The target is a YdgH/BhsA/McbA-like domain-containing protein from Serratia. Its site combines a patch of strands, a lysine-bearing helix and nearby loops, and the binder is an antibody Fv.

Target sequence: MKNVMLKTMLLGAFVFSGATVAATQINSQQADALTPRQVITVSGAANLSDAEKMLADKTAKAGARYYKIIAIVGNNKLHASAMTYQ

Starting design: VH: EVQLVESGGGLVQPGRSLRLSCTASGFTFKNINMDWVRQAPGKGLEWVAEITKHGDYIHTEYAESVKGRFTISRDDSKSIVYLQMNSLRTEDTALYYCTRITYYEVDDVDYLAMDVWGKGTTVTVSS VL: DIQMTQSPSSVSASVGDRVTITCRASQSILSFLNWYQQKPGKAPKLLIYKASSLQSGVPSRFSGSGSGTDFTLTISSLQPEDFASYFCQQTFRNPYTFGGGTKVEME

Modelled complex:
Amino acid sequence: MKNVMLKTMLLGAFVFSGATVAATQINSQQADALTPRQVITVSGAANLSDAEKMLADKTAKAGARYYKIIAIVGNNKLHASAMTYQ
Amino acid sequence: EVQLVESGGGLVQPGRSLRLSCTASGFTFKNINMDWVRQAPGKGLEWVAEITKHGDYIHTEYAESVKGRFTISRDDSKSIVYLQMNSLRTEDTALYYCTRITYYEVDDVDYLAMDVWGKGTTVTVSS
Amino acid sequence: DIQMTQSPSSVSASVGDRVTITCRASQSILSFLNWYQQKPGKAPKLLIYKASSLQSGVPSRFSGSGSGTDFTLTISSLQPEDFASYFCQQTFRNPYTFGGGTKVEME
Repeated sequence: MKNVMLKTMLLGAFVFSGATVAATQINSQQADALTPRQVITVSGAANLSDAEKMLADKTAKAGARYYKIIAIVGNNKLHASAMTYQ
Repeated sequence: EVQLVESGGGLVQPGRSLRLSCTASGFTFKNINMDWVRQAPGKGLEWVAEITKHGDYIHTEYAESVKGRFTISRDDSKSIVYLQMNSLRTEDTALYYCTRITYYEVDDVDYLAMDVWGKGTTVTVSS
Repeated sequence: DIQMTQSPSSVSASVGDRVTITCRASQSILSFLNWYQQKPGKAPKLLIYKASSLQSGVPSRFSGSGSGTDFTLTISSLQPEDFASYFCQQTFRNPYTFGGGTKVEME
């Protein structure tokens, strides 16, 4: 029920939005109910917030709705990777 | 010089198992996604499985027709991809190709394609 | 699963002909569409990625177009080595489904 409601809500929101739908960060439990797309990477992020924004932007640009973070590495310049989902 | 060489095909009875191997050479194998695609005699192409590797992250995906019966794995030290095929059925009869996934980045979007294919190894499942 | 419908299933053509093959996805795949060539007894060979980008070493007589659900592969002037089967493939999401193929054969 929870996964069905989540998919339904996001589909409805996507249909009624006149703007690009921002991609949503999810955890492994949420990802189990979704169809995986591809791993994406971003580099040069100044901090965690920046890395998350870069991942969300890249996910949306590829036409995916969700991403799950795989790894974030580095100190001053972060490299992050995520699996994207439909 | 980039090559993928499949092996391990053969004639087996339904319900039996086979393990296919794909030996890669001529490129850096780690962190490269590898797939299996099959082609039944006189038929089109069917994607079978993919193993994604990104650092310590490993993810596998399977076609519904083989899920629970086939297992894809890899040995990065040997540059080999395996396809363990259990509970084989006659409809699994095909030429099995190993493929390499390459990413093409355009405008911050990664587009993937199977840019290298092996010659395939034949699996025949017959009574 | 995203269904990929190719047409025609076969076409008879002569050297020098312009050949057009279409591929339709059951839902939008944006531009996540590849084209492959397969000669008898050989493995497929990548021709086009991202709907319209030529793979290195592919002759310029091959071109791809389309986005969303409708895609076209065009061979502007068929050469003897182009008699083969052609497959589209979506890579928008797993499973990466292929079209049923189009056989281009000598008239």

Antibody residues are marked HC (heavy chain) or LC (light chain), unmarked residues are the target's, and numbering is sequential along each chain. Nothing here has been assayed: every structure and binding effect is a model's prediction.

## Variant 1: HC H54N

HC His54 rests against target Val39 and hydrogen-bonds to Ser81. What's the call on H54N: keep, cut or indifferent?

Prediction: Cut; binding worsens sharply. The model finds no reliable pose. Asparagine can hydrogen-bond too, so the missing ring may be the problem.

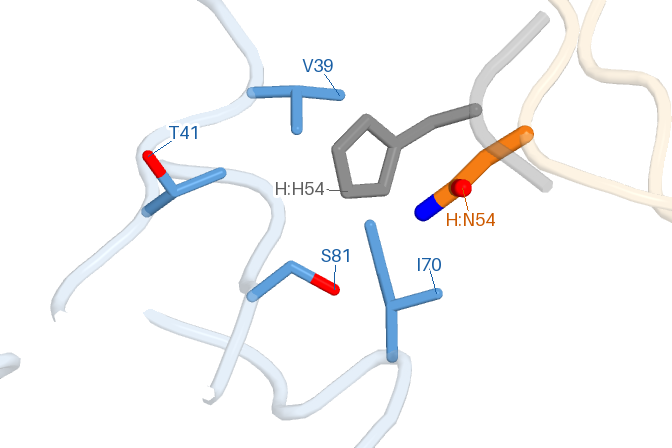
HC H54N overlaid on the earlier pose near Val39 and Ser81, with the old side chain gray, the new one orange and target residues blue. These views use one predicted model apiece and draw its polar contacts as dashes; the text follows the consensus of the predictions, so the two can differ.

## Variant 2: LC N94I

LC Asn94 grazes Thr35, Pro36 and Arg37. True or false: N94I favors binding?

Prediction: False; binding is about the same, and the edit is dropped. LC Ile94 forms backbone-to-backbone hydrogen bonds with Pro36 and Arg37, while HC His54 and HC Tyr57 trade some packing partners. Such bonds need no particular side chain, which may explain the tie.

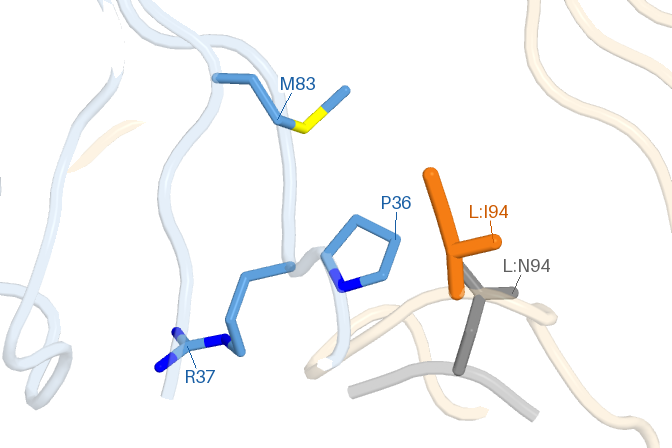
LC N94I beside Pro36, Arg37 and Met83.

## Variant 3: HC Y57A, HC D107I, LC N94R

HC Tyr57 covers Val39, Ile70 and Met83. HC Asp107 brushes Lys61, and LC Asn94 skims Thr35 through Arg37. What is the net effect of editing all three?

Prediction: A large loss in binding, with no dependable pose. Taking an aromatic ring off a hydrophobic patch is a plausible cause, though the edits cannot be separated.

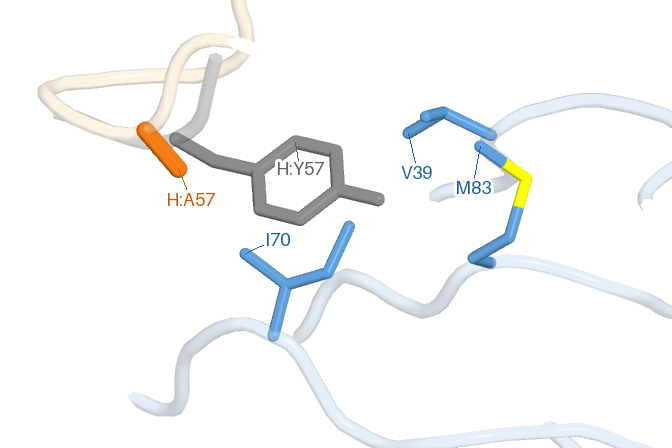
HC Y57A overlaid on the earlier pose, with Val39, Ile70 and Met83.

## Variant 4: HC Y57L, LC F92P, LC R93P

HC Tyr57 sits on that same patch. LC Phe92 lies against Arg37 and Gln86, its backbone hydrogen-bonding to Arg37, which LC Arg93 also touches. Keep, cut or indifferent?

Prediction: Cut; binding is far worse, and the pose is uncertain. Leucine offers less surface than tyrosine, and consecutive prolines could distort the light-chain loop.

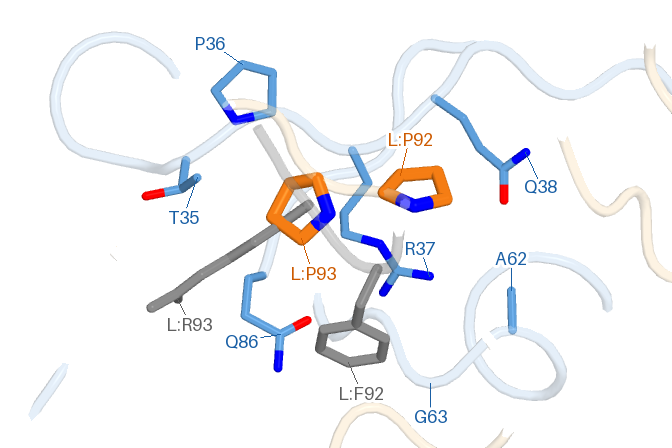
LC F92P and R93P overlaid on the earlier pose, near Arg37 and Gln86.

## Variant 5: HC D110L, LC R93L

HC Asp110 forms a salt bridge with Lys58 and hydrogen-bonds through its backbone to Gln38. LC Arg93 leans on Arg37. True or false: leucine at both positions helps?

Prediction: False; it strongly disfavors binding. No convincing complex emerges. Leucine cannot pair with the lysine's charge, a likely cost, although the light-chain edit may contribute.

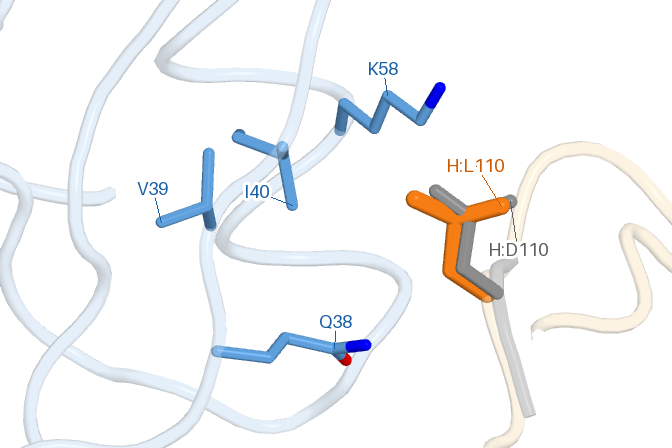
HC D110L overlaid on the earlier pose, near Gln38 and Lys58.

## Variant 6: HC Y103Q, HC L112F

HC Tyr103 just reaches Gln38, and HC Leu112 has no consistent target contact. What is the pair's net effect?

Prediction: A gain in binding, so this becomes the working design. HC Gln103 hydrogen-bonds to Thr41, and HC Phe112 meets Gln38. Packing appears elsewhere at Pro36, Val39 and Ile40, while HC Asp110 loses its bond to Gln38. Glutamine's flexible amide may suit the polar threonine, but neither edit is tested alone here.

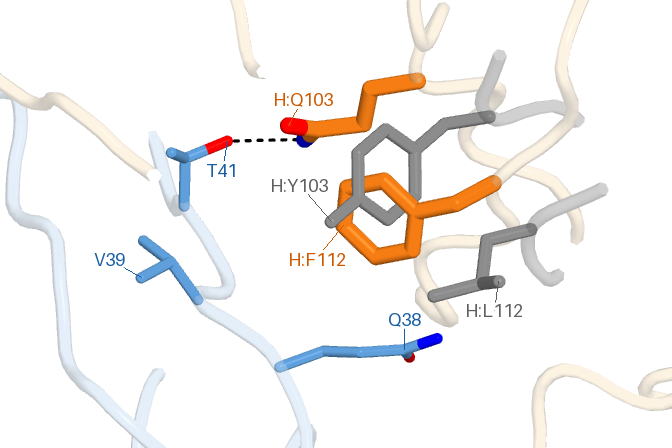
HC Y103Q and L112F with Gln38, Val39 and Thr41.

## Variant 7: LC R93P

LC Arg93 now only brushes Arg37 and Gln86. Is proline a keep, a cut or neither?

Prediction: Cut; binding falls steeply. LC Pro93 presses against Arg37, but HC Asp110 and LC Tyr96 lose hydrogen bonds to the target backbone, and HC His59 leaves Pro36. In this sequence context, proline's rigidity may shift how the antibody sits.

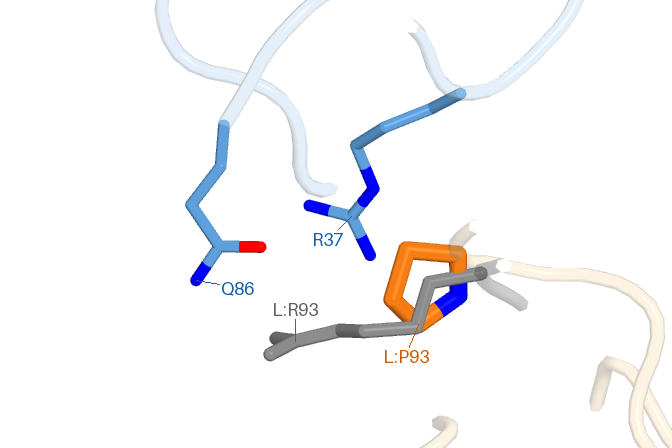
LC R93P beside Arg37 and Gln86.

## Variant 8: HC Y57A, HC F112D, LC T91I

HC Tyr57 contacts Ile70 and Met83. HC Phe112 rests on Gln38, which LC Thr91 grazes. True or false: these edits improve on the working design?

Prediction: False; binding is much weaker, with no trustworthy pose. Losing both aromatic rings probably costs packing, though no single edit can be blamed.

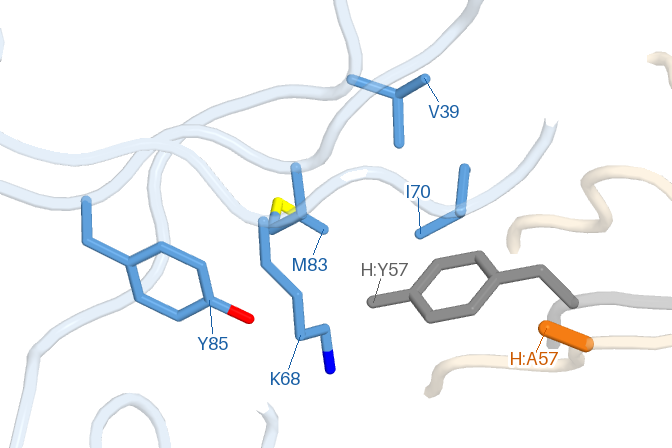
HC Y57A overlaid on the earlier pose, near Val39, Ile70 and Met83.

## Variant 9: HC H54L

HC His54 nestles against Val39 and Ile70. What is the net effect of leucine?

Prediction: A loss in binding. HC Leu54 only skims Val39 and Ser81. Since asparagine also fares poorly, this spot seems to favor histidine's flat ring over polarity or greasiness alone.

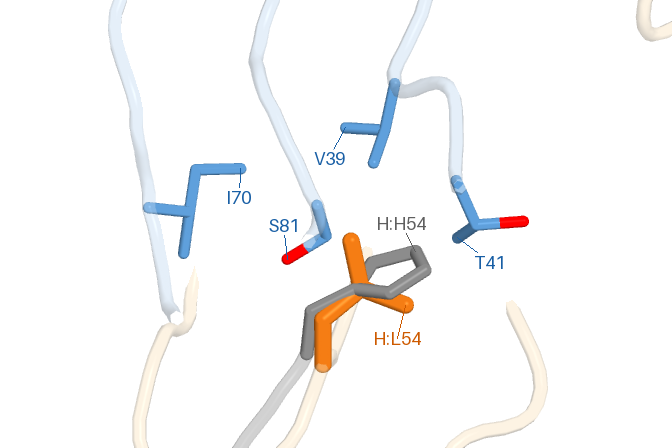
HC H54L with Val39, Ile70 and Ser81.

## Variant 10: HC T52I, LC L30M, LC R93P

HC Thr52 sits against Val39. LC Leu30 lightly touches Lys61, Ala62 and Gly63, as LC Arg93 does Arg37 and Gln86. Keep, cut or indifferent?

Prediction: Keep; binding improves, and all three join the working design. HC Ile52 stays on Val39, LC Met30 settles onto Ala62, and LC Pro93 makes only glancing contact. HC Glu50 and LC Asn94 gain hydrogen bonds, while those lost in variant 7 disappear again. Better hydrophobic fit may offset a proline that hurts alone, but individual contributions are unresolved.

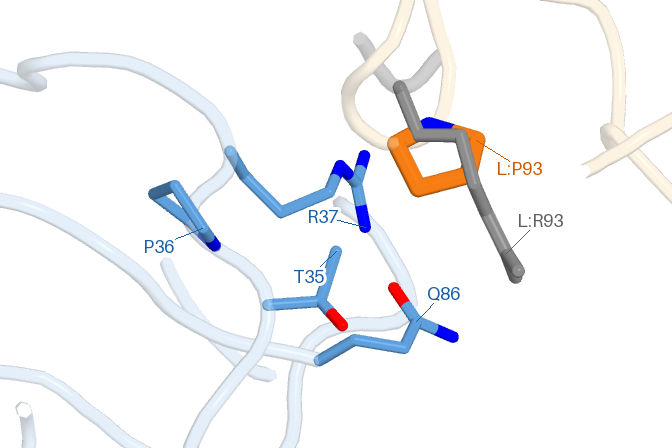
LC R93P with Thr35, Pro36, Arg37 and Gln86.

## Variant 11: HC H54L, HC V109Y, LC N94F

HC His54 contacts Val39 and Ile70 and hydrogen-bonds to Ser81. HC Val109 lies on Lys61 and Ala62, and LC Asn94 hydrogen-bonds to Pro36's backbone. True or false: this trio favors binding?

Prediction: False; binding suffers badly, and the antibody cannot be placed with confidence. H54L already hurts alone, and the new aromatics may add crowding.

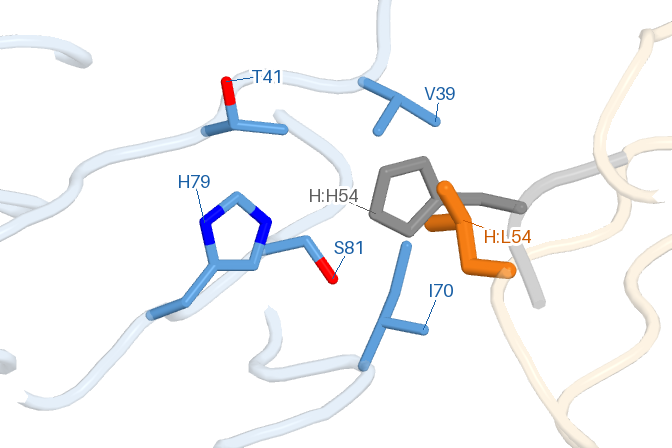
HC H54L near Val39, Ile70, His79 and Ser81.

## Variant 12: HC D110L, LC M30G

HC Asp110 pairs with Lys58, and LC Met30 rests on Ala62. What is the net effect of replacing both?

Prediction: A large loss in binding, without a reliable pose. Both edits remove side chains that engage the helix, so either or both could be responsible.

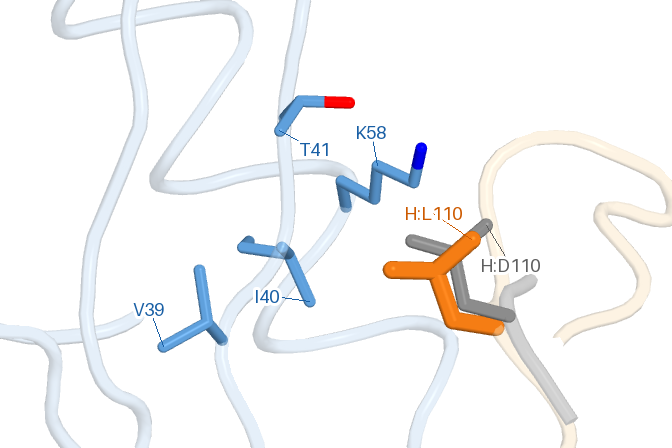
HC D110L overlaid on the earlier pose, near Ile40, Thr41 and Lys58.

## Variant 13: HC F112L

HC Phe112 lies against Gln38. What's the call on returning to leucine: keep, cut or indifferent?

Prediction: Keep; binding improves, and the working design takes the edit. HC Leu112 hardly reaches Gln38, but HC Asp110 regains its backbone hydrogen bond there. HC Glu50, HC Ile52 and LC Asn94 give up contacts. The smaller side chain may let the loop's backbone sit better against the strand.

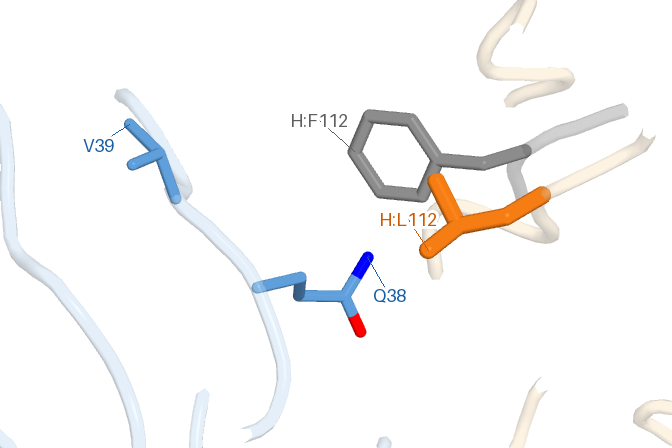
HC F112L beside Gln38 and Val39.

## Variant 14: HC L112Y, LC F32E, LC F92D

HC Leu112 grazes Gln38, LC Phe32 covers Ala62, and LC Phe92 holds Arg37 and Gln86. True or false: these edits strengthen binding?

Prediction: False; they weaken it greatly, leaving no credible pose. Swapping packed rings for carboxylates probably sacrifices contact and buries charge, even with Arg37 nearby.

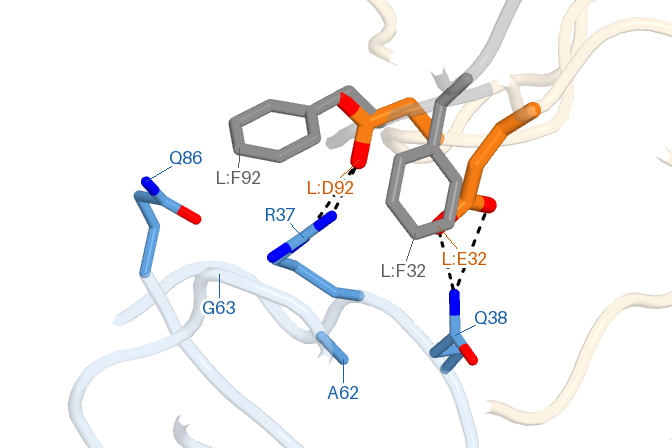
LC F92D and F32E with Arg37, Ala62 and Gln86.

## Variant 15: HC L112Y

HC Leu112 still only brushes Gln38. What is the net effect of tyrosine alone?

Prediction: A loss in binding. HC Tyr112 packs against Gln38 and hydrogen-bonds to Val39's backbone, yet HC Asp110 loses its bond to Gln38. Phenylalanine comes with the same loss, suggesting that a ring here displaces more than it contributes.

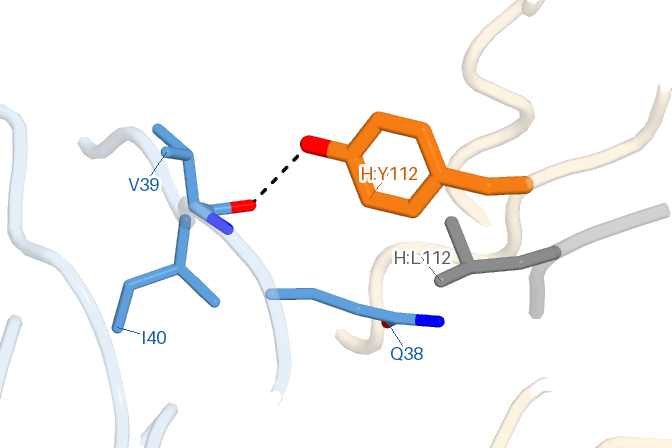
HC L112Y with Gln38, Val39 and Ile40.

## What this target wants

The best design is variant 13, carrying HC T52I, HC Y103Q, LC L30M and LC R93P. It is predicted to bind far better than the start, with a confidently modelled interface.

Final design: VH: EVQLVESGGGLVQPGRSLRLSCTASGFTFKNINMDWVRQAPGKGLEWVAEIIKHGDYIHTEYAESVKGRFTISRDDSKSIVYLQMNSLRTEDTALYYCTRITQYEVDDVDYLAMDVWGKGTTVTVSS VL: DIQMTQSPSSVSASVGDRVTITCRASQSIMSFLNWYQQKPGKAPKLLIYKASSLQSGVPSRFSGSGSGTDFTLTISSLQPEDFASYFCQQTFPNPYTFGGGTKVEME

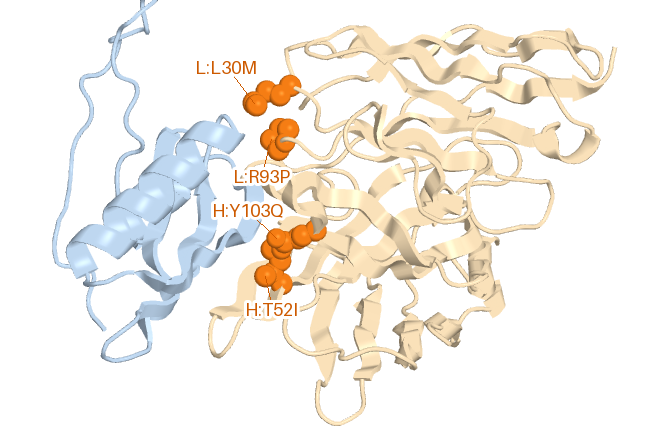
The final complex, with the target pale blue, the binder pale orange and side chains that differ from the start as orange spheres.

On the strands, the predictions favor rings: HC His54 against Val39, Ile70 and Ser81, and HC Tyr57 and HC His59 around Met83. Of these, only HC His54 is tested by single edits.

On the helix, they favor acids facing lysines, with HC Glu105 and HC Asp110 at Lys58 and HC Asp108 at Lys61. Hydrophobic HC Val109, LC Met30 and LC Phe32 surround Ala62, while LC Phe92 holds Arg37 and Gln86. These preferences rest on modelled contacts and combined edits.

The predictions argue against stripping the interface's rings or replacing HC Asp110 with a hydrophobic residue, and LC Pro93 is tolerated only in some contexts. At HC position 112, they favor leucine over an aromatic, whose extra contacts appear to cost a neighbor's backbone hydrogen bond.